The target is a DUF5348 domain-containing protein from Bacillales.

Target sequence: MTIYQEMIYDDDSDRWIVDFNGRFYGLHCGETFELAIGKTAIPCRIELDSVWYIVLQGIRFNLRKQDTYRIII

Starting nanobody, numbered sequentially along the chain: QVQLQESGGGLVQAGGSLRLSCVASGRNLSELFNVWFRQAPGKERKFVAAIYGGGTNYAESVKGRFTISRDNAKNTVHLQMNSLKPEDTAVYYCHSLDFSRYADYWGKGTQVTVSS

Backbone model:
């Protein structure tokens, strides 16, 4: 049973996108969600400067374009 | 398998200092997002401090009194706690986020008790 959404990088739009039952949503700078890592879901905010990153516990983590991240949005 | 072990807790008078350590095995802490949490009896775990790469962050209640640091040679994260108050009494937990394995790890905790 899946209770998370997957966030993937879309090269064509230069955005991180989420699939909501076949409708793709592009994340905007300043949006908040929870990042799921292991057994923990952590509040974060997505931003863009030279690269896409999230602010997680007040610290920057650069998103890796090749990775799929599980989120709660 | 990754294990985290905290140490350095104990009983201290208000105004005193303690230095907590979290030693890791199975992964390099320099690659992990490292957090200290604390939990007072009957309360939820609360964020204390985090370190990742060159960045640090602190809960407002501990800013200026606590310092998080990492010793890569010893694979250890420290929490230097100065000007301790009775309100700092809690079990302190080391927590690490592993973005390469999409996993998180918790230590068993170390008790800090600050007497008035």

All structures and binding outcomes here are computational predictions, and none has been measured.

## Variant 1: position 100

The first mutation is Ser100 to Phe, in the nanobody's CDR3, where the serine only grazes target Arg64. Predicted affinity is essentially unchanged. The ring rests against Arg64, but this contact apparently adds little, and the starting design remains the parent sequence.

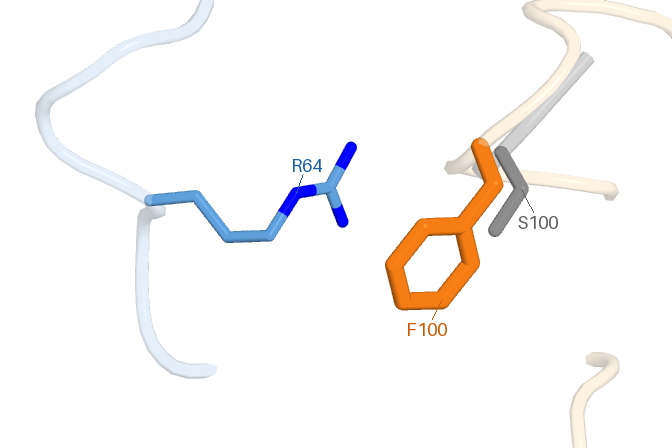
Ser100 to Phe beside Arg64, with the old side chain in gray, the new one in orange and target residues in blue. The close-ups each come from a single predicted structure, whose polar contacts are dashed; the discussion ignores those that don't recur across predictions.

## Variant 2: position 57

Asn57 to Leu changes a CDR2 residue that hydrogen-bonds to the backbone of target Gln57 and lies against target Gln57, Gly58 and Ile59. The mutation is predicted to impair binding severely and is dropped. No reliable complex emerges. Leucine is similar in size but its side chain cannot hydrogen-bond, which suggests that this target loop needs a polar partner.

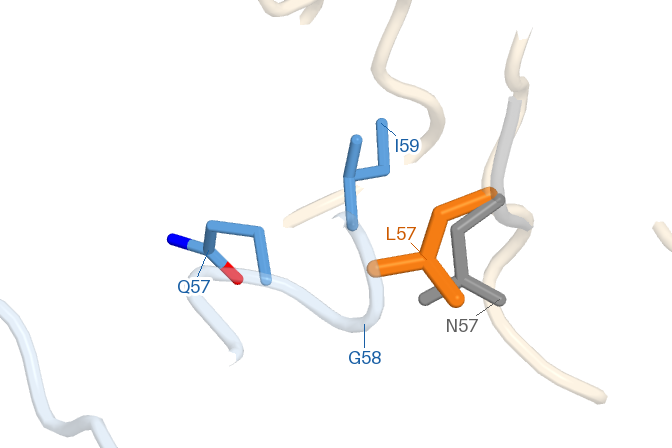
Asn57 to Leu, overlaid on the parent's pose, near target Gln57, Gly58 and Ile59.

## Variant 3: position 55

Gly55 to Glu adds a side chain in CDR2, where glycine scarcely reaches target Ile59. Predicted affinity is higher. The glutamate packs against Ile59 and hydrogen-bonds to the backbone of target Arg60, probably extending the interface along this strand. This variant becomes the parent sequence.

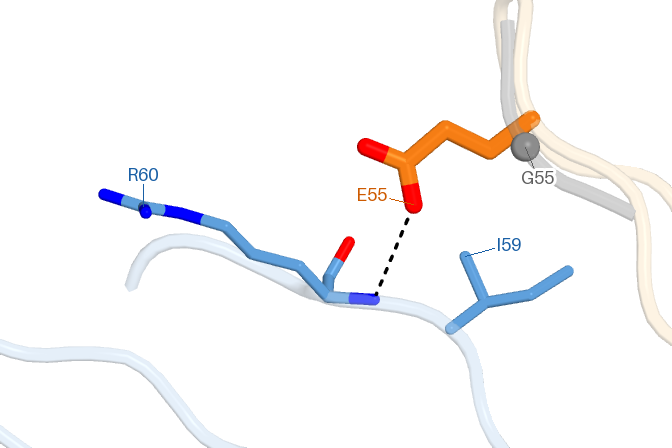
Gly55 to Glu with target Ile59 and Arg60.

## Variant 4: position 99

In CDR3, Phe99 to Glu replaces a ring that covers target Leu35, Ile37, Leu56 and Phe61, while the residue's backbone hydrogen-bonds to target Arg64. Predicted affinity is far lower, so Phe99 stays.

Glutamate touches target Ile37, Phe61 and Tyr69 but loses both leucines and the Arg64 bond. Nearby, binder Tyr102 trades a hydrogen bond with target Asp67 for one with the Thr68 backbone. The likely cost is placing a charge on a hydrophobic patch, close to the like-charged Asp67.

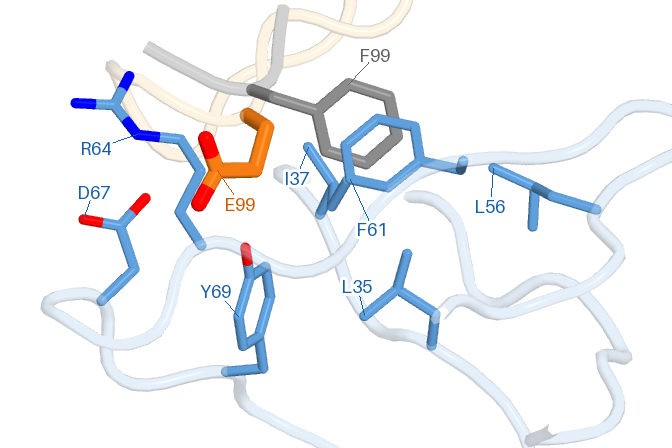
Phe99 to Glu among target Leu35, Ile37, Leu56, Phe61 and Asp67.

## Variant 5: position 50

Ala50 to Ser adds a hydroxyl to a CDR2 residue in faint contact with target Gln57 and Ile59. This is predicted to be highly damaging, and the alanine is kept. The complex cannot be modelled with confidence, and such slight contacts do not explain why.

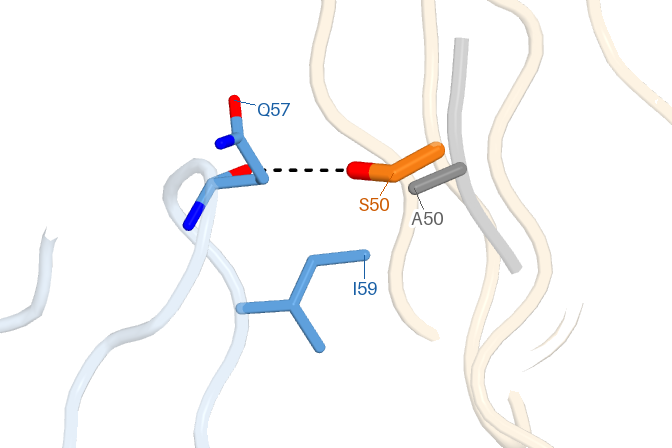
Ala50 to Ser near target Gln57 and Ile59.

## Variant 6: position 33

Phe33 to Tyr alters a CDR1 ring that sits against target Leu56, Gln57 and Ile59. The mutation is predicted to impair binding and is not retained. Tyrosine keeps Leu56 and Ile59 and hydrogen-bonds to the Leu56 backbone, while contact with Gln57 passes to binder Asn57. The new bond may not repay the cost of removing water from a hydroxyl in these nonpolar surroundings.

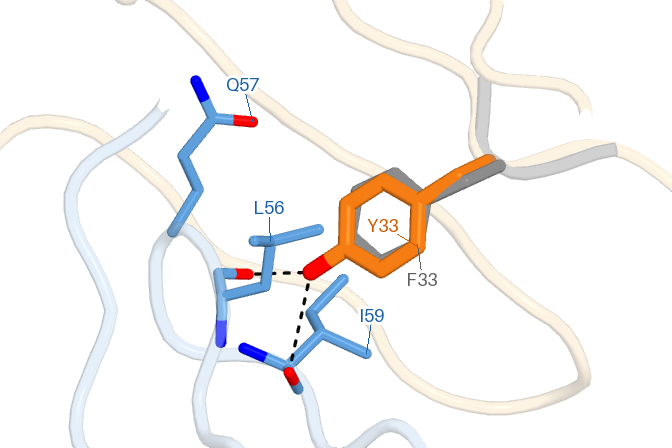
Phe33 to Tyr with target Leu56, Gln57 and Ile59.

## Variant 7: position 99

Phe99 to Leu puts a smaller hydrophobic residue in place of the ring spanning target Leu35, Ile37, Leu56 and Phe61. Predicted affinity is much lower, and the parent sequence stands. Leucine misses Ile37 and loses the backbone bond to target Arg64, and binder Tyr102 again switches from target Asp67 to Thr68. Hydrophobicity alone seems insufficient, perhaps because a short, branched side chain cannot span the patch.

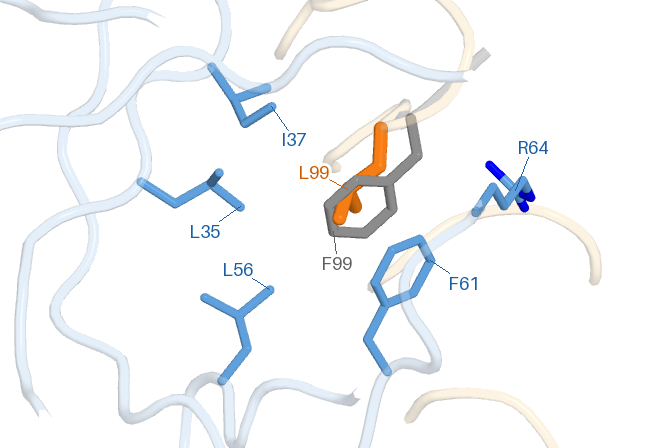
Phe99 to Leu with target Leu35, Ile37, Leu56, Phe61 and Arg64.

## Variant 8: position 103

Ala103 to Gln lengthens a CDR3 residue that brushes target Ile37 and Gly38. The change is predicted to be tolerated, with no gain, and is left behind. Glutamine makes the same marginal contacts, so it probably points away from the interface.

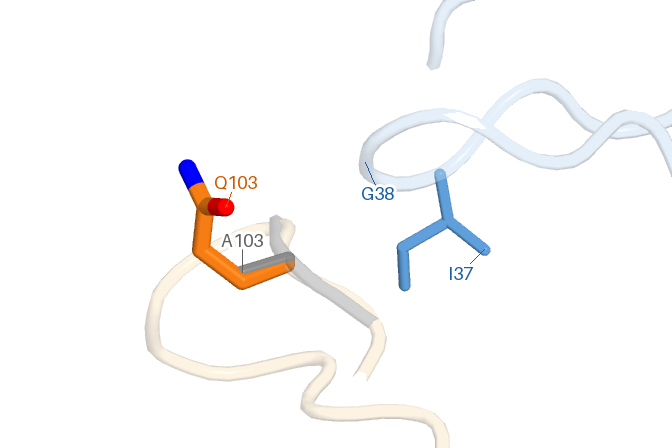
Ala103 to Gln near target Ile37 and Gly38.

## Variant 9: position 102

Tyr102 to Phe removes a hydroxyl in CDR3. The tyrosine hydrogen-bonds to target Asp67 and forms a backbone-to-backbone bond with target Gly38. The mutation is predicted to improve binding and joins Glu55 in the parent sequence. Phenylalanine keeps the Gly38 bond and packs against target Asp67 and Tyr69, suggesting that ring packing is worth more here than the hydroxyl's bond.

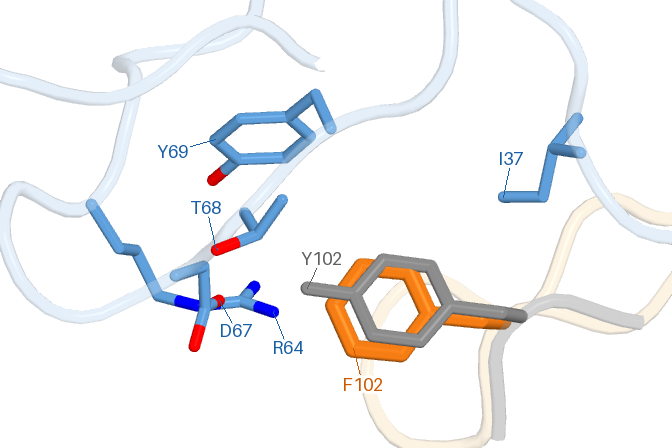
Tyr102 to Phe with target Ile37, Asp67, Thr68 and Tyr69.

## Variant 10: position 100

Ser100 to Phe returns, now alongside Glu55 and Phe102, with the serine still only skimming target Arg64. Predicted affinity holds level, so the parent sequence is unchanged. Once more the ring meets Arg64, which seems too little to matter alone.

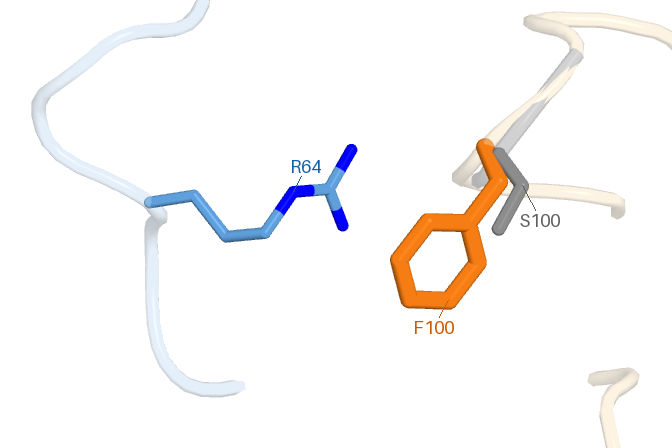
Ser100 to Phe next to target Arg64.

## Variant 11: position 99

Phe99 to Met substitutes a flexible chain for the ring on target Leu35, Ile37, Leu56 and Phe61. It is predicted to be tolerated but no better, and is not adopted here. Methionine preserves all four contacts and the backbone bond to target Arg64, while binder Phe33 exchanges target Gln57 for Phe61. Set beside leucine and glutamate, this suggests that the patch needs nonpolar reach more than aromaticity.

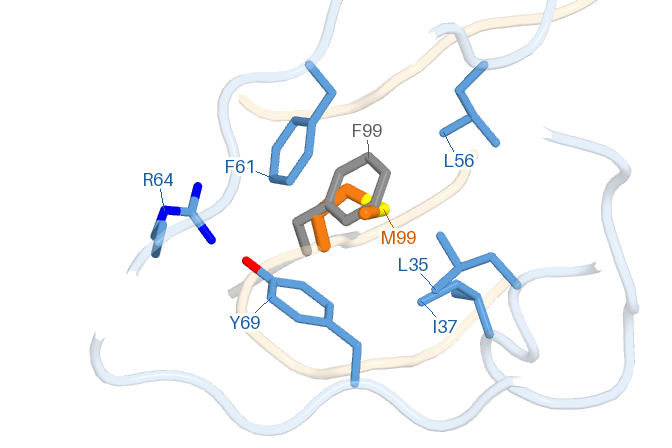
Phe99 to Met against target Leu35, Ile37, Leu56 and Phe61.

## Variant 12: position 102

Phe102 to Val shrinks the residue that packs on target Asp67 and Tyr69 and pairs its backbone with target Gly38. Predicted affinity is lower, so Phe102 remains. The Gly38 bond survives, but both packing contacts vanish, as does the bond between binder Phe99 and target Arg64. A ring probably both covers this surface and steadies CDR3.

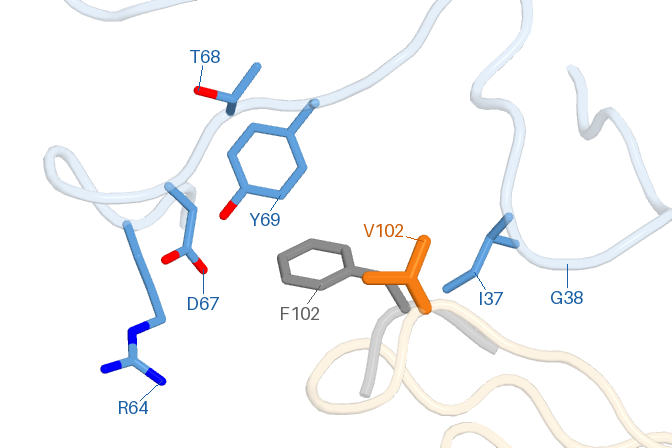
Phe102 to Val with target Gly38, Arg64, Asp67 and Tyr69.

## Variant 13: position 57

Asn57 to Leu is tested in the current parent sequence, where asparagine bonds to the backbone of target Gln57 and touches target Gly58 and Ile59. Again it is predicted to be very damaging and is discarded. No dependable pose is found, so the gains elsewhere apparently cannot replace this polar contact.

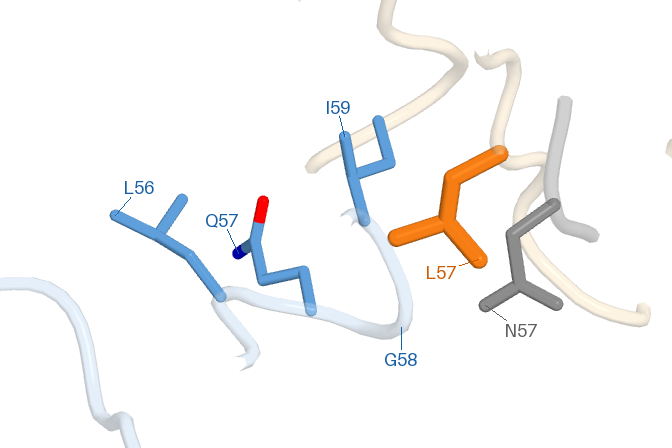
Asn57 to Leu near target Gln57, Gly58 and Ile59.

## Variant 14: positions 56, 99, 100 and 103

This variant combines Thr56 to Ile, Phe99 to Met, Ser100 to Phe and Ala103 to Glu. Binder Phe99 covers the target's hydrophobic patch, whereas Thr56 only grazes target Ile59, Ser100 target Arg64, and Ala103 target Ile37 and Gly38. Together the mutations are predicted to be advantageous, and all four enter the parent sequence.

Met99 keeps the four hydrophobic contacts, though not the Arg64 bond, and Phe100 now reaches target Phe61 as well as Arg64. Ile56 and Glu103 remain peripheral. Binder Phe33 trades target Gln57 for Phe61, binder Asp104 gains target Ile37, and binder Asn57 loses target Ile59. Fuller packing around Phe61 may explain the gain, but no single mutation can be credited, and Met99 and Phe100 were each neutral alone.

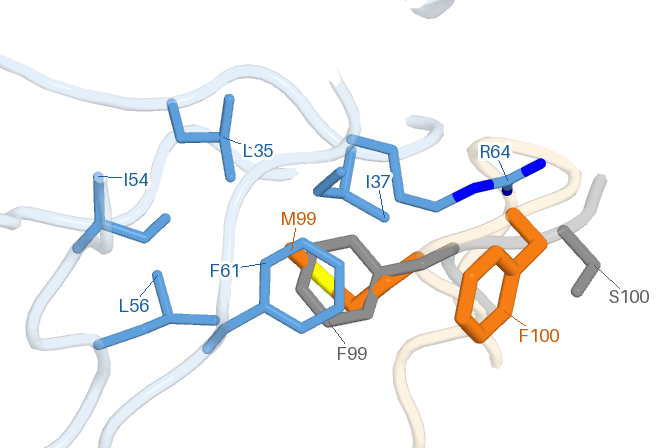
Phe99 to Met and Ser100 to Phe with target Leu35, Ile37, Leu56, Phe61 and Arg64.

## Variant 15: positions 50, 97, 99 and 103

Ala50 to Phe, Leu97 to Tyr, Met99 to Val and Glu103 to Tyr are made together. Leu97 lies on target Ile37 and Ile42, and Met99 on the hydrophobic patch. Ala50 is only just in touch with target Gln57 and Ile59, as is Glu103 with target Ile37 and Gly38.

Predicted affinity is drastically lower, and none is kept. There is no trustworthy pose to inspect. Valine may be too short and the new rings may crowd the interface, but these effects cannot be separated.

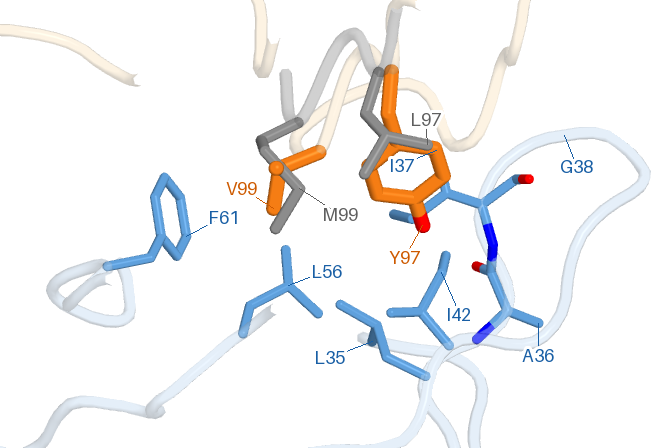
Met99 to Val and Leu97 to Tyr, overlaid on the parent's pose, near target Leu35, Ile37, Ile42, Leu56 and Phe61.

## Variant 16: position 51

Ile51 to Trp enlarges a CDR2 residue with minimal contact to target Ile59. It is predicted to be neutral and is not carried forward. Tryptophan makes no more contact than isoleucine, so it probably faces elsewhere, although binder Met99 loses target Leu56.

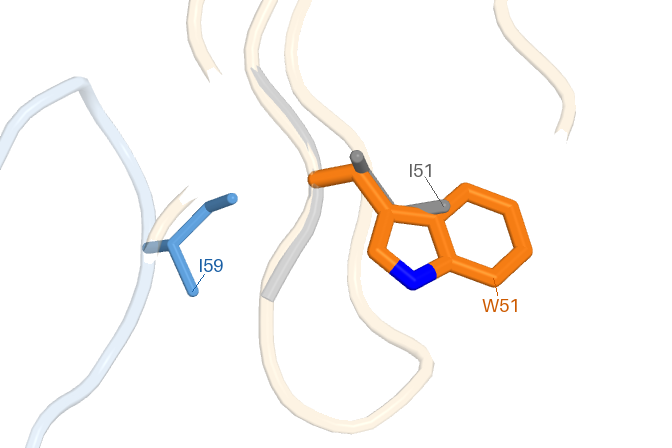
Ile51 to Trp near target Ile59.

## Variant 17: positions 33, 57, 99 and 104

The mutations are Phe33 to Met, Asn57 to Tyr, Met99 to Tyr and Asp104 to Met. Phe33 contacts target Leu56, Ile59 and Phe61, binder Asn57 bonds to the target Gln57 backbone, and Met99 fills the hydrophobic patch. Asp104 lies against target Ile37 and Gly38 and hydrogen-bonds to target Thr40 and the Lys39 backbone.

The combination is predicted to impair binding greatly and is rejected. No credible complex forms in the model. Disturbing two polar anchors and two packing residues at once is a plausible cause, though the blame cannot be apportioned.

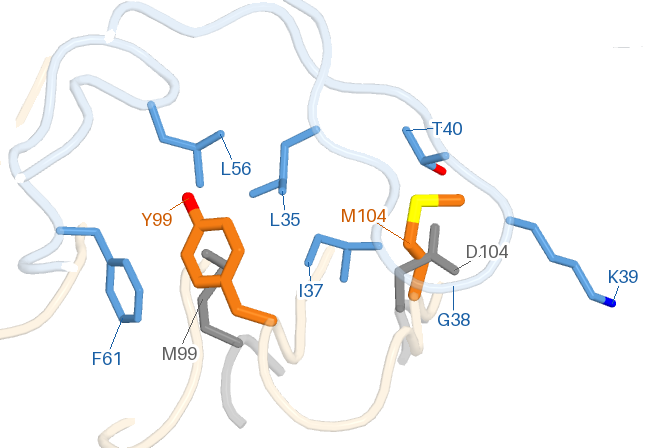
Met99 to Tyr and Asp104 to Met, overlaid on the parent's pose, near target Leu35, Ile37, Lys39, Thr40, Leu56 and Phe61.

## What the target asks of a binder

The best design is variant 14, carrying Gly55 to Glu, Thr56 to Ile, Phe99 to Met, Ser100 to Phe, Tyr102 to Phe and Ala103 to Glu. Its predicted affinity is far higher than that of the starting design, and its interface is modelled with confidence.

Final sequence: QVQLQESGGGLVQAGGSLRLSCVASGRNLSELFNVWFRQAPGKERKFVAAIYGGEINYAESVKGRFTISRDNAKNTVHLQMNSLKPEDTAVYYCHSLDMFRFEDYWGKGTQVTVSS

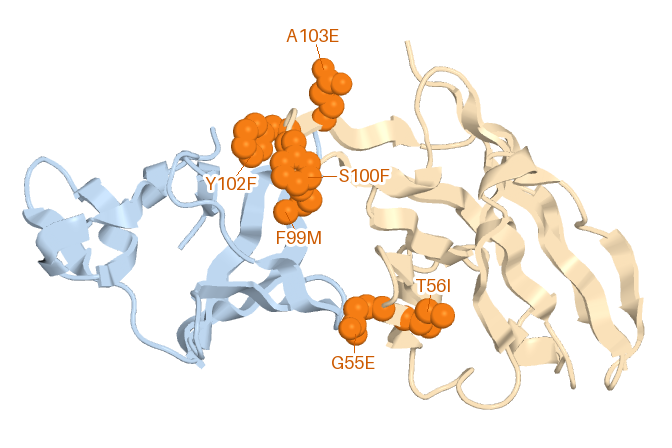
The final complex, with the target in pale blue, the binder in pale orange and the side chains that differ from the start as orange spheres.

The predictions favor broad nonpolar coverage of target Leu35, Ile37, Leu56, Ile59 and Phe61. On the binder, this means Phe or Met at 99, Phe rather than Tyr at 33, and Phe at 102 against target Asp67 and Tyr69. Glu55 is favored beside target Ile59, although its bond to target Arg60 is absent from the final model. Binder positions 51, 100 and 103 seem more permissive.

The favored polar anchors are binder Asn57 on the target Gln57 backbone, the backbone of binder residue 102 on target Gly38, and binder Asp104 on target Lys39 and Thr40. Asp104 is never mutated alone, nor are the binder's supporting contacts Phe47, Tyr52, His95 and Leu97, so their individual importance is uncertain.

The predictions argue against a negative charge or a short, branched side chain at binder position 99, a small residue at 102, leucine at 57, and even one added hydroxyl at 33 or 50.